# Design review of a minibinder against a RelE/ParE family toxin

The target is a type II toxin-antitoxin system RelE/ParE family toxin from Verrucomicrobiota.

Target sequence: MFTMHSARKEQRELVRQLVYTVITRDMSTFNPDRFKSWIKETDARFRKVSLMLRFEIRDRVVYFRVKEIRSGRVVYEFETSTRVPFDDRDVIMSVEEGTPSLR

Starting binder: DERWRRAMELLKRVMDMAAELFDSGRVPLSSREYLYFLVELGKRVVEGYKAGKSLEELIEEMKRVIEEVLSPENARVVLEGVDEVVRRFRQ

The predicted pose of the binder on its target:
């Protein structure tokens, strides 16, 4: 059972972990399948605390947005400091594959 | 490599310390200010590492980000925390 304070702390901790991972990981080591799997797993964790992860790729830089599920409001934005070796089209998932590619 | 691991471990400990200061209210920031601070801190450390900076130089870069991004009062609190983190990190 979460209180409002506990839920916000857990939200901040997950965002901090994402930021740390994105900053410290060499994005060039991803392939599209690995990236989609990682996004799906990360989004699943965010959804447990009423957040959702969205992304888009422009010029091989990944732009993340963390949104509140209820309102759709963007509460965090940031981008990678290194480039992925693919573009947005390579990671668009079908509706049947799940939610990570939703924008 | 061991130099990368040491730099990233130091960064992680500084981020953990800052999270505690933010959560406790000792460094009052909005969520956007907090995220902006974390991102700038991490980017500067990674960029410094890639430019060949020593661990000591990376510590100074972190201090510069703190002074550039945070108010003087908040920066003072966080800088004290960095000094403690660095002391424990070396031991």
């Amino acid at each position: 059972m979460f209180t409002m304070h506990s839920a916000r702390k857990e939200q901040r901790e997950l965002v901090r972990q994402l930021v740390y991972t994105v900053i410290t990981r060499d994005m060039s080591t991803f392939n599209p399948d690995r990236f989609k799997s990682w996004i799906k797993e990360t989004d699943a964790r965010f959804r447990k605390v009423s957040l959702m992860l969205r992304f888009e790729i422009r010029d091989r830089v990944v732009y993340f947005r963390v949104k509140e599920i209820r309102s759709g409001r963007v509460v965090y934005e940031f981008e990678t400091s290194t480039r992925v070796p693919f573009d947005d089209r390579d990671v668009i998932m079908s509706v049947e594959e799940g939610t990570p590619s939703l924008r | 490599d061991e130099r990368w691991r040491r730099a990233m471990e130091l960064l992680k400990r500084v981020m953990d310390m800052a999270a505690e200061l933010f959560d406790s209210g000792r460094v009052p920031l909005s969520s956007r200010e907090y995220l902006y601070f974390l991102v700038e801190l991490g980017k500067r450390v990674v960029e410094g590492y890639k430019a060949g900076k020593s661990l000591e130089e990376l510590i100074e870069e972190m201090k510069r980000v703190i002074e550039e991004v945070l108010s003087p009062e908040n920066a003072r609190v966080v800088l004290e925390g960095v000094d403690e983190v660095v002391r424990r990190f070396r031991q």

Every structure and binding outcome described here is computed, not measured.

1. D23N/L38I/V46L is predicted to impair binding relative to the starting design, which remains the current lead. In that design, binder D23 on helix 1 forms a salt bridge with target R12, while L38 and V46 on helix 2 rest against target R16 and I23. The variant cannot be placed reliably, so the lost charge is only a possible cause.

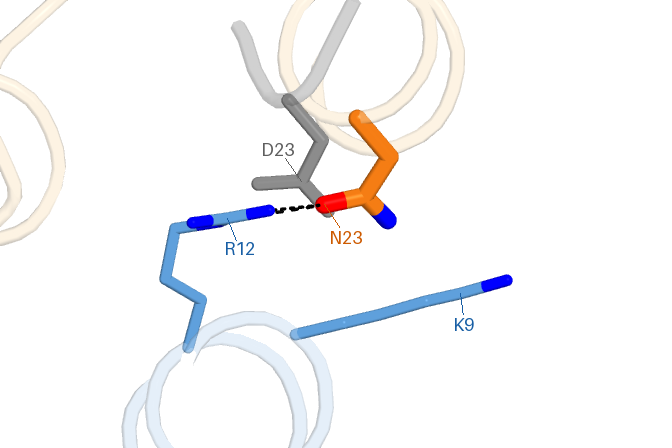
D23N beside target K9 and R12, with the old side chain gray, the new one orange and target residues blue. Here and below, any dashes link polar atoms that lie close in one sampled model; only those that persist from model to model count as bonds in the text.

2. K12I/M15L/D16R is predicted to be affinity-reducing. Binder K12 and M15 originally lie against target Y20, and D16 pairs with target R16. No dependable binding mode emerges, but turning that pair into two arginines plausibly replaces attraction with repulsion.

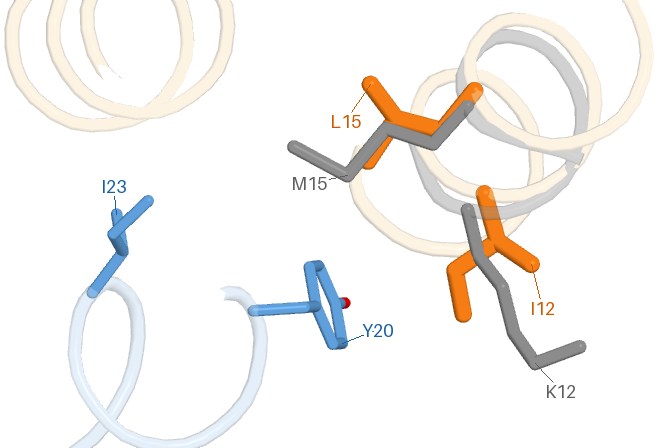
M15L and K12I with target Y20 and I23.

3. For the W4N/M8F/M15W variant, the predicted affinity holds roughly steady, and the edits are not kept. Binder F8 adds target Y20 to its contact with T24, and W15 extends from target Y20 to R16 and V19. However, binder N4 lets go of target T24, and binder K12 and A19 lose their packing. The gains and losses on helix 1 may cancel.

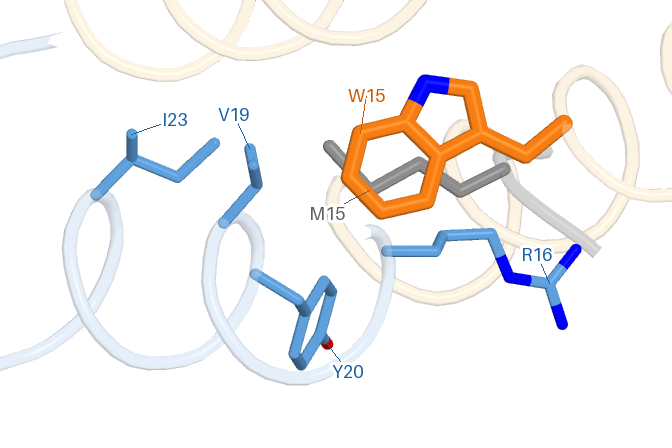
M15W with target R16, V19, Y20 and I23.

4. The binder bearing M8Y/M15Y/V39N is expected to stick to the target less well than the current lead. Its position on the target is uncertain. Binder V39 normally meets target V19 and F78, a greasy patch likely to suit asparagine poorly, though the two tyrosines may also contribute.

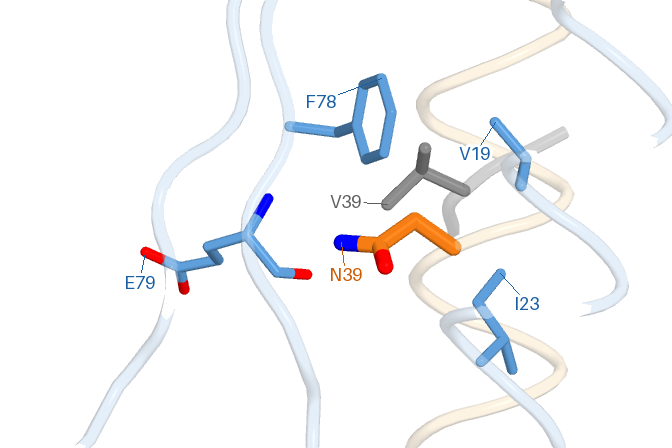
V39N with target V19, I23, F78 and E79.

5. D16R/L38K/K50Y is computed to impair binding severely. Binder D16 and L38 both engage target R16 in the current lead, whereas K50 only grazes target T82. The variant gives no trustworthy complex, but two new positive charges around a target arginine are a likely liability.

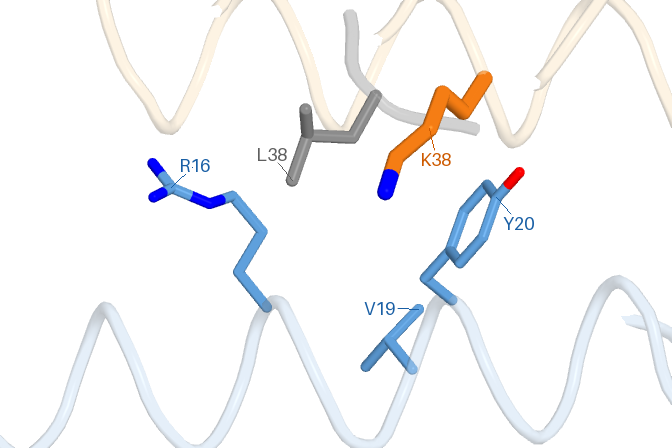
L38K with target R16, V19 and Y20.

6. The prediction for D16S/F22R/K43F/V46Q is reduced affinity. The edits remove the charges that pair with target R16 and E79, and put polar groups where binder F22 and V46 meet target R12 and I23. Without a reliable model of the complex, the cause stays open.

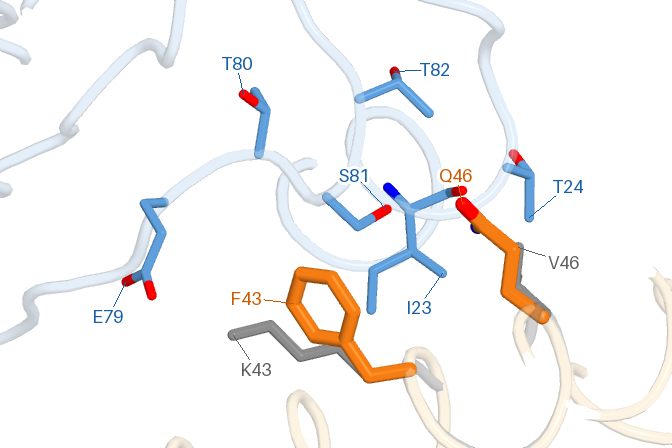
K43F and V46Q, laid onto the earlier design's pose, with target I23, T24 and E79 through T82.

7. For the K12V/Y34R/V46P variant, the computed affinity declines. The replaced residues touch target Y20, R16 (faintly) and I23, respectively, and the new contacts are unresolved. Proline may distort helix 2, and binder R34 could repel target R16.

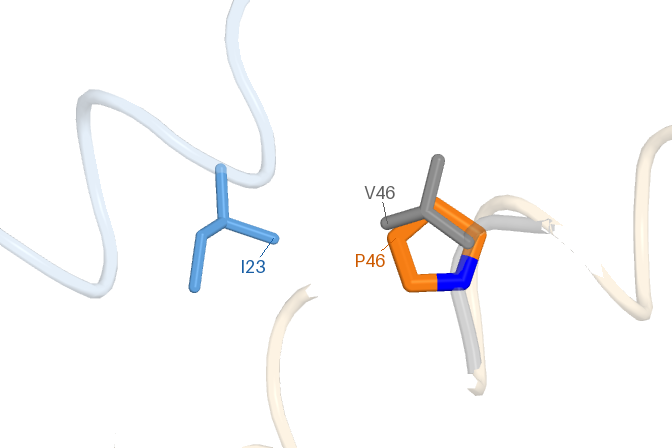
V46P, laid onto the earlier design's pose, with target I23.

8. The binder bearing K12E/D23E/V39I is predicted to hold the target more weakly than the current lead. It finds no convincing placement. D23E keeps the charge facing target R12 and V39I stays hydrophobic by target V19 and F78, so shape may matter there, or the charge reversal beside target Y20 may be costly.

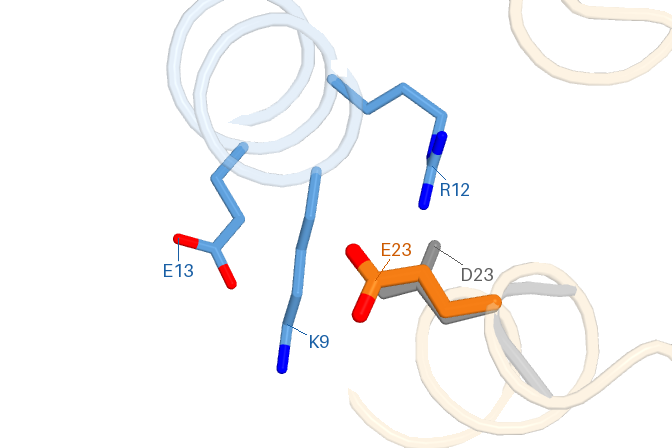
D23E, laid onto the earlier design's pose, with target K9, R12 and E13.

9. F22V/S31E/L35A is predicted to improve binding greatly, and this variant becomes the current lead. Binder S31 on helix 2 only brushes target Y76, whereas E31 lies against it and forms a salt bridge with target R8. The smaller V22 still meets target R12, and A35 keeps target Y76 while giving up V15. An acid beside this basic target helix is the likeliest benefit, although no edit is tested alone.

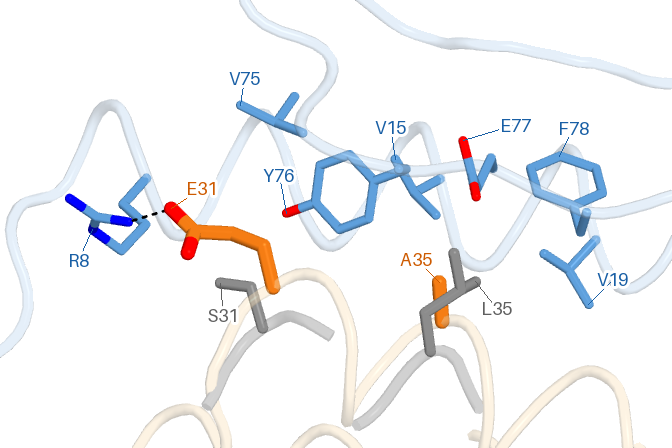
S31E and L35A with target R8, V15, Y76 and neighbouring residues.

10. M8N/M15Q/G25W is computed to be strongly affinity-reducing. Binder N8 hydrogen-bonds to target Y20 but loses the methionine's contact with target T24. Binder Q15 scarcely reaches target Y20, and binder A19 leaves target R16. A new contact from binder loop residue W25 to target H5 apparently cannot make up for the lost hydrophobic packing.

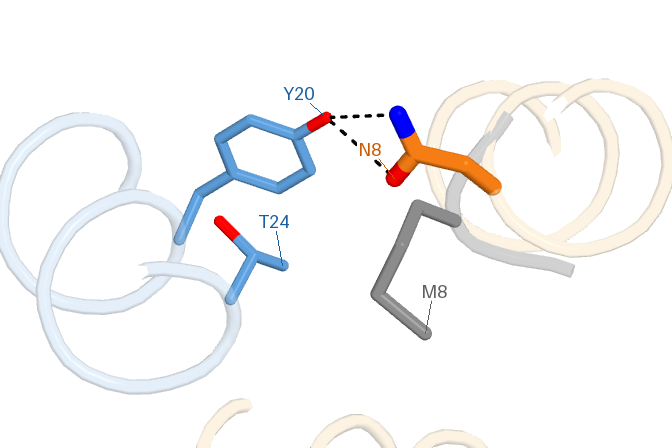
M8N with target Y20 and T24.

11. For the A19G/L29M/R32Q variant, the predicted affinity improves, making it the current lead. Binder G19 retains little contact with target R16, M29 makes no lasting contact, and Q32 loses the arginine's hydrogen bond to the target V74 backbone. The benefit may be indirect: binder M15 now reaches target R16 and V19, and binder Y34 hydrogen-bonds to target R16.

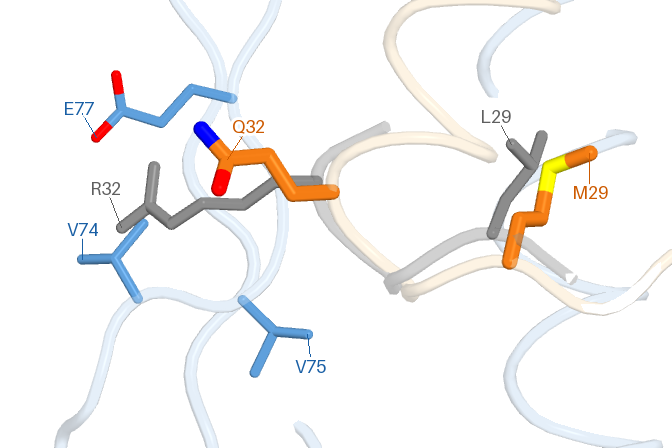
R32Q and L29M with target V74, V75 and E77.

12. The binder bearing D23Y/L38Y/K43T is expected to stick far less well than the current lead. The edits remove the charges that bridge to target R12 and E79 and put a bulky ring where binder L38 meets target R16. Any of these could matter, since the variant's placement is unreliable.

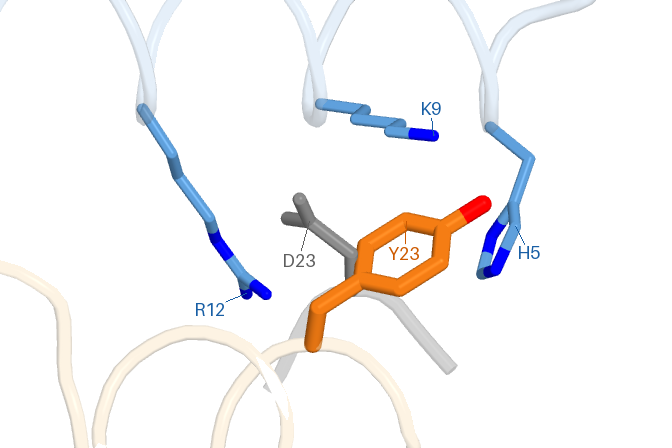
D23Y with target H5, K9 and R12.

13. K12N/Q32K/Y34F/V39L is predicted to impair binding severely. The binder shifts, and F34, lacking a hydroxyl, loses the hydrogen bonds to target R16 and the R12 backbone. Binder L39 keeps target F78 but loses V19, and binder K32 has no stable partner. These losses seem to outweigh a new hydrogen bond from binder N12 to target R16.

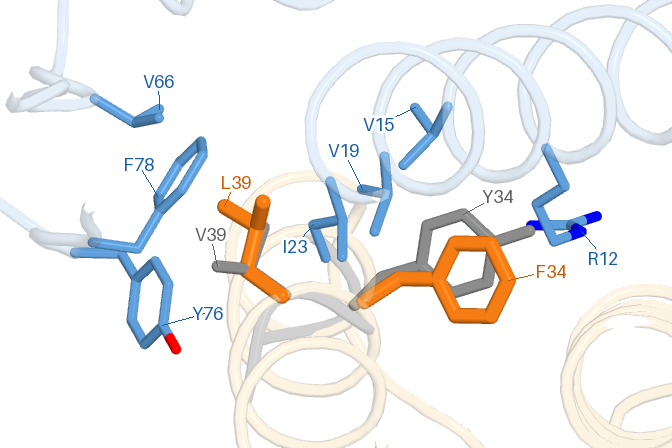
V39L and Y34F, with the old binder laid onto the new pose, near target R12, V15, V19 and F78.

14. M15Y/D23N/E31Y is modelled as affinity-reducing. Binder Y15 keeps the methionine's partners, but N23 trades a salt bridge with target R12 for a hydrogen bond. In a shifted pose, binder Y31 gains packing with target Q11, V15 and L51, while losing the glutamate's bridges to target R8 and R12 and its hydrogen bond to target Y76. Packing appears a poor substitute for charge here.

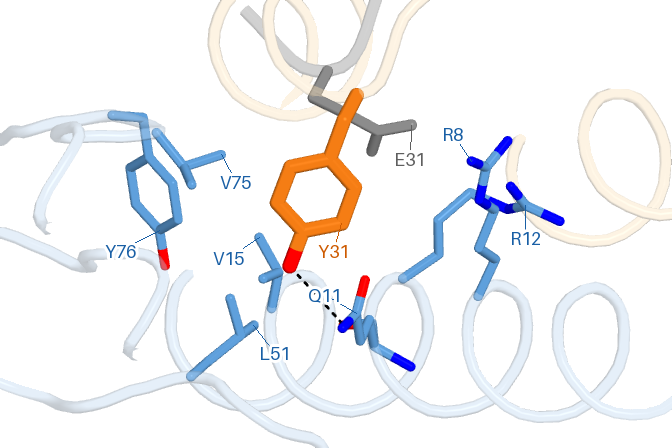
E31Y with target R8, Q11, R12, V15, L51, V75 and Y76.

15. For the V22A/D23A/V46I variant, the predicted affinity declines sharply. Binder A22 hardly reaches target R12, and A23 keeps target K9 but cannot form the bridge to R12. Binder I46 sits more fully against target I23, while binder L11 leaves target Y20. The loosened hold on target R12 is a plausible cause.

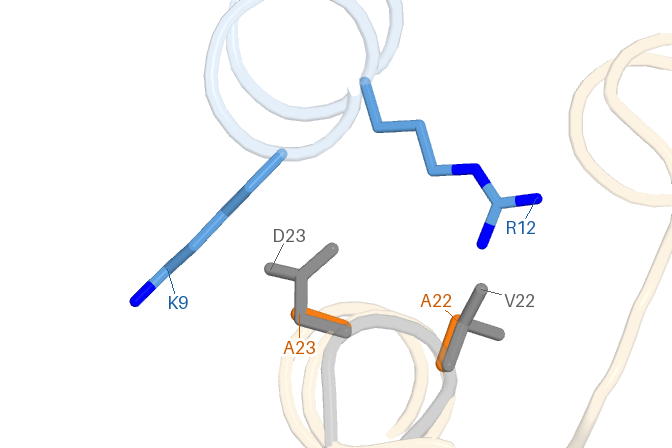
D23A and V22A with target K9 and R12.

16. The binder bearing D23F/A35V/K43R is predicted to hold the target far more weakly than the current lead. Binder F23 loses the salt bridge to target R12, and R43, though still positive, loses the one to target E79. Binder V35 adds target V15 and F78, but binder M15 loses target V19. The broken charge pairs may dominate.

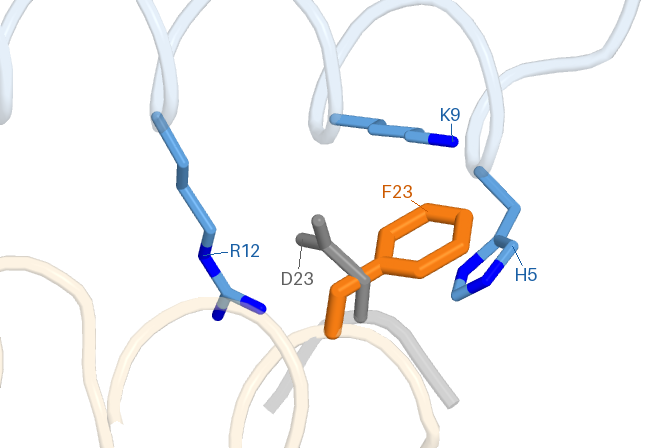
D23F with target H5, K9 and R12.

17. M15F/A51R/L55D/V78A is expected to improve binding, and the variant becomes the current lead. Binder F15 covers target R16, V19 and Y20 as methionine does, and its rigid, nonpolar ring may fit them more snugly. Binder Q32 gains a hydrogen bond to the target E77 backbone. The other three edits make no lasting target contact, but indirect effects cannot be excluded.

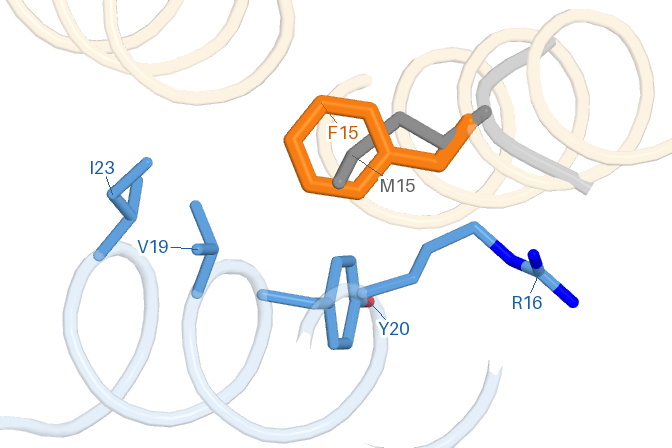
M15F with target R16, V19, Y20 and I23.

18. The prediction for D23L/E31L/Q32L/K43V is greatly reduced affinity. The leucines still touch the target, but the salt bridges to target R12 vanish, as do the hydrogen bonds to target Y76 and E77. Binder V43 loses target T80, and binder Y34 no longer hydrogen-bonds to target R16. This region seems to need polar partners.

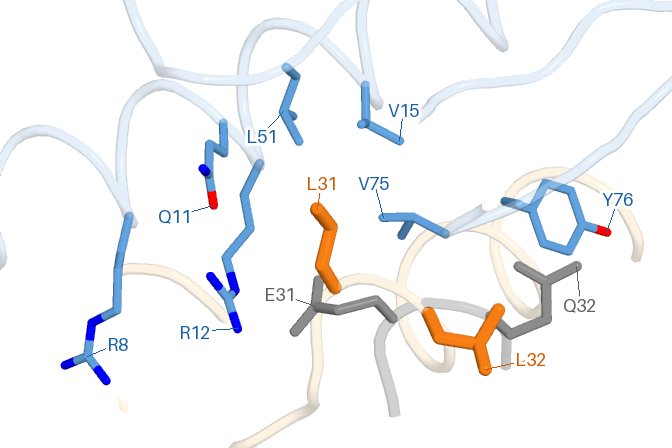
E31L and Q32L with target R8, Q11, R12, V15, V75 and Y76.

The best design overall is variant 17, which carries M15F/A19G/F22V/L29M/S31E/R32Q/L35A/A51R/L55D/V78A. It is predicted to bind far better than the starting design, and its interface is modelled with confidence.

Final binder: DERWRRAMELLKRVFDMAGELVDSGRVPMSEQEYAYFLVELGKRVVEGYKRGKSDEELIEEMKRVIEEVLSPENARVALEGVDEVVRRFRQ

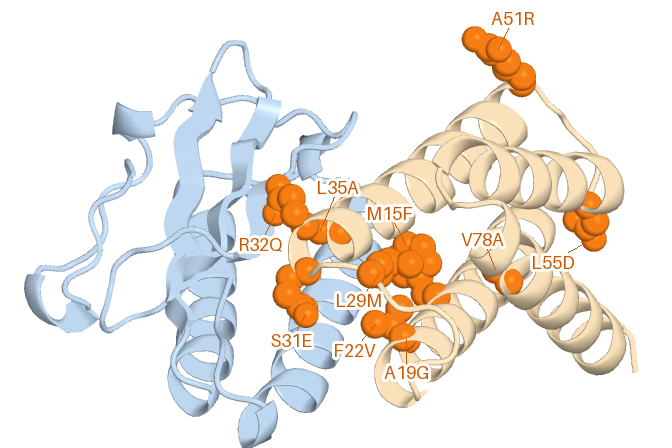
The final complex, with the target pale blue, the binder pale orange and side chains that differ from the start as orange spheres.

The predictions favor acidic binder residues along the target's basic helix: D23 and E31 for target R12, and D16 for target R16. Every variant that replaces one of them fares worse, even with glutamate at position 23, though always alongside other edits. Hydrogen bonds complete this polar region, from binder Y34 to target R16, E31 to target Y76, and Q32 to the target E77 backbone.

Elsewhere they favor mostly nonpolar packing: binder F15 over target R16, V19 and Y20, binder W4 and M8 at target T24, and binder L11 and K12 at target Y20. On helix 2, the preferred side chains are modest in size, with A35 at target Y76, L38 at target R16, V39 at target V19 and F78, and V46 at target I23. No variant replacing binder K43 comes out ahead. The predictions argue against positive charges facing target R16, neutral replacements for the three acids, polar amides at binder positions 8, 15 and 39, and proline within helix 2.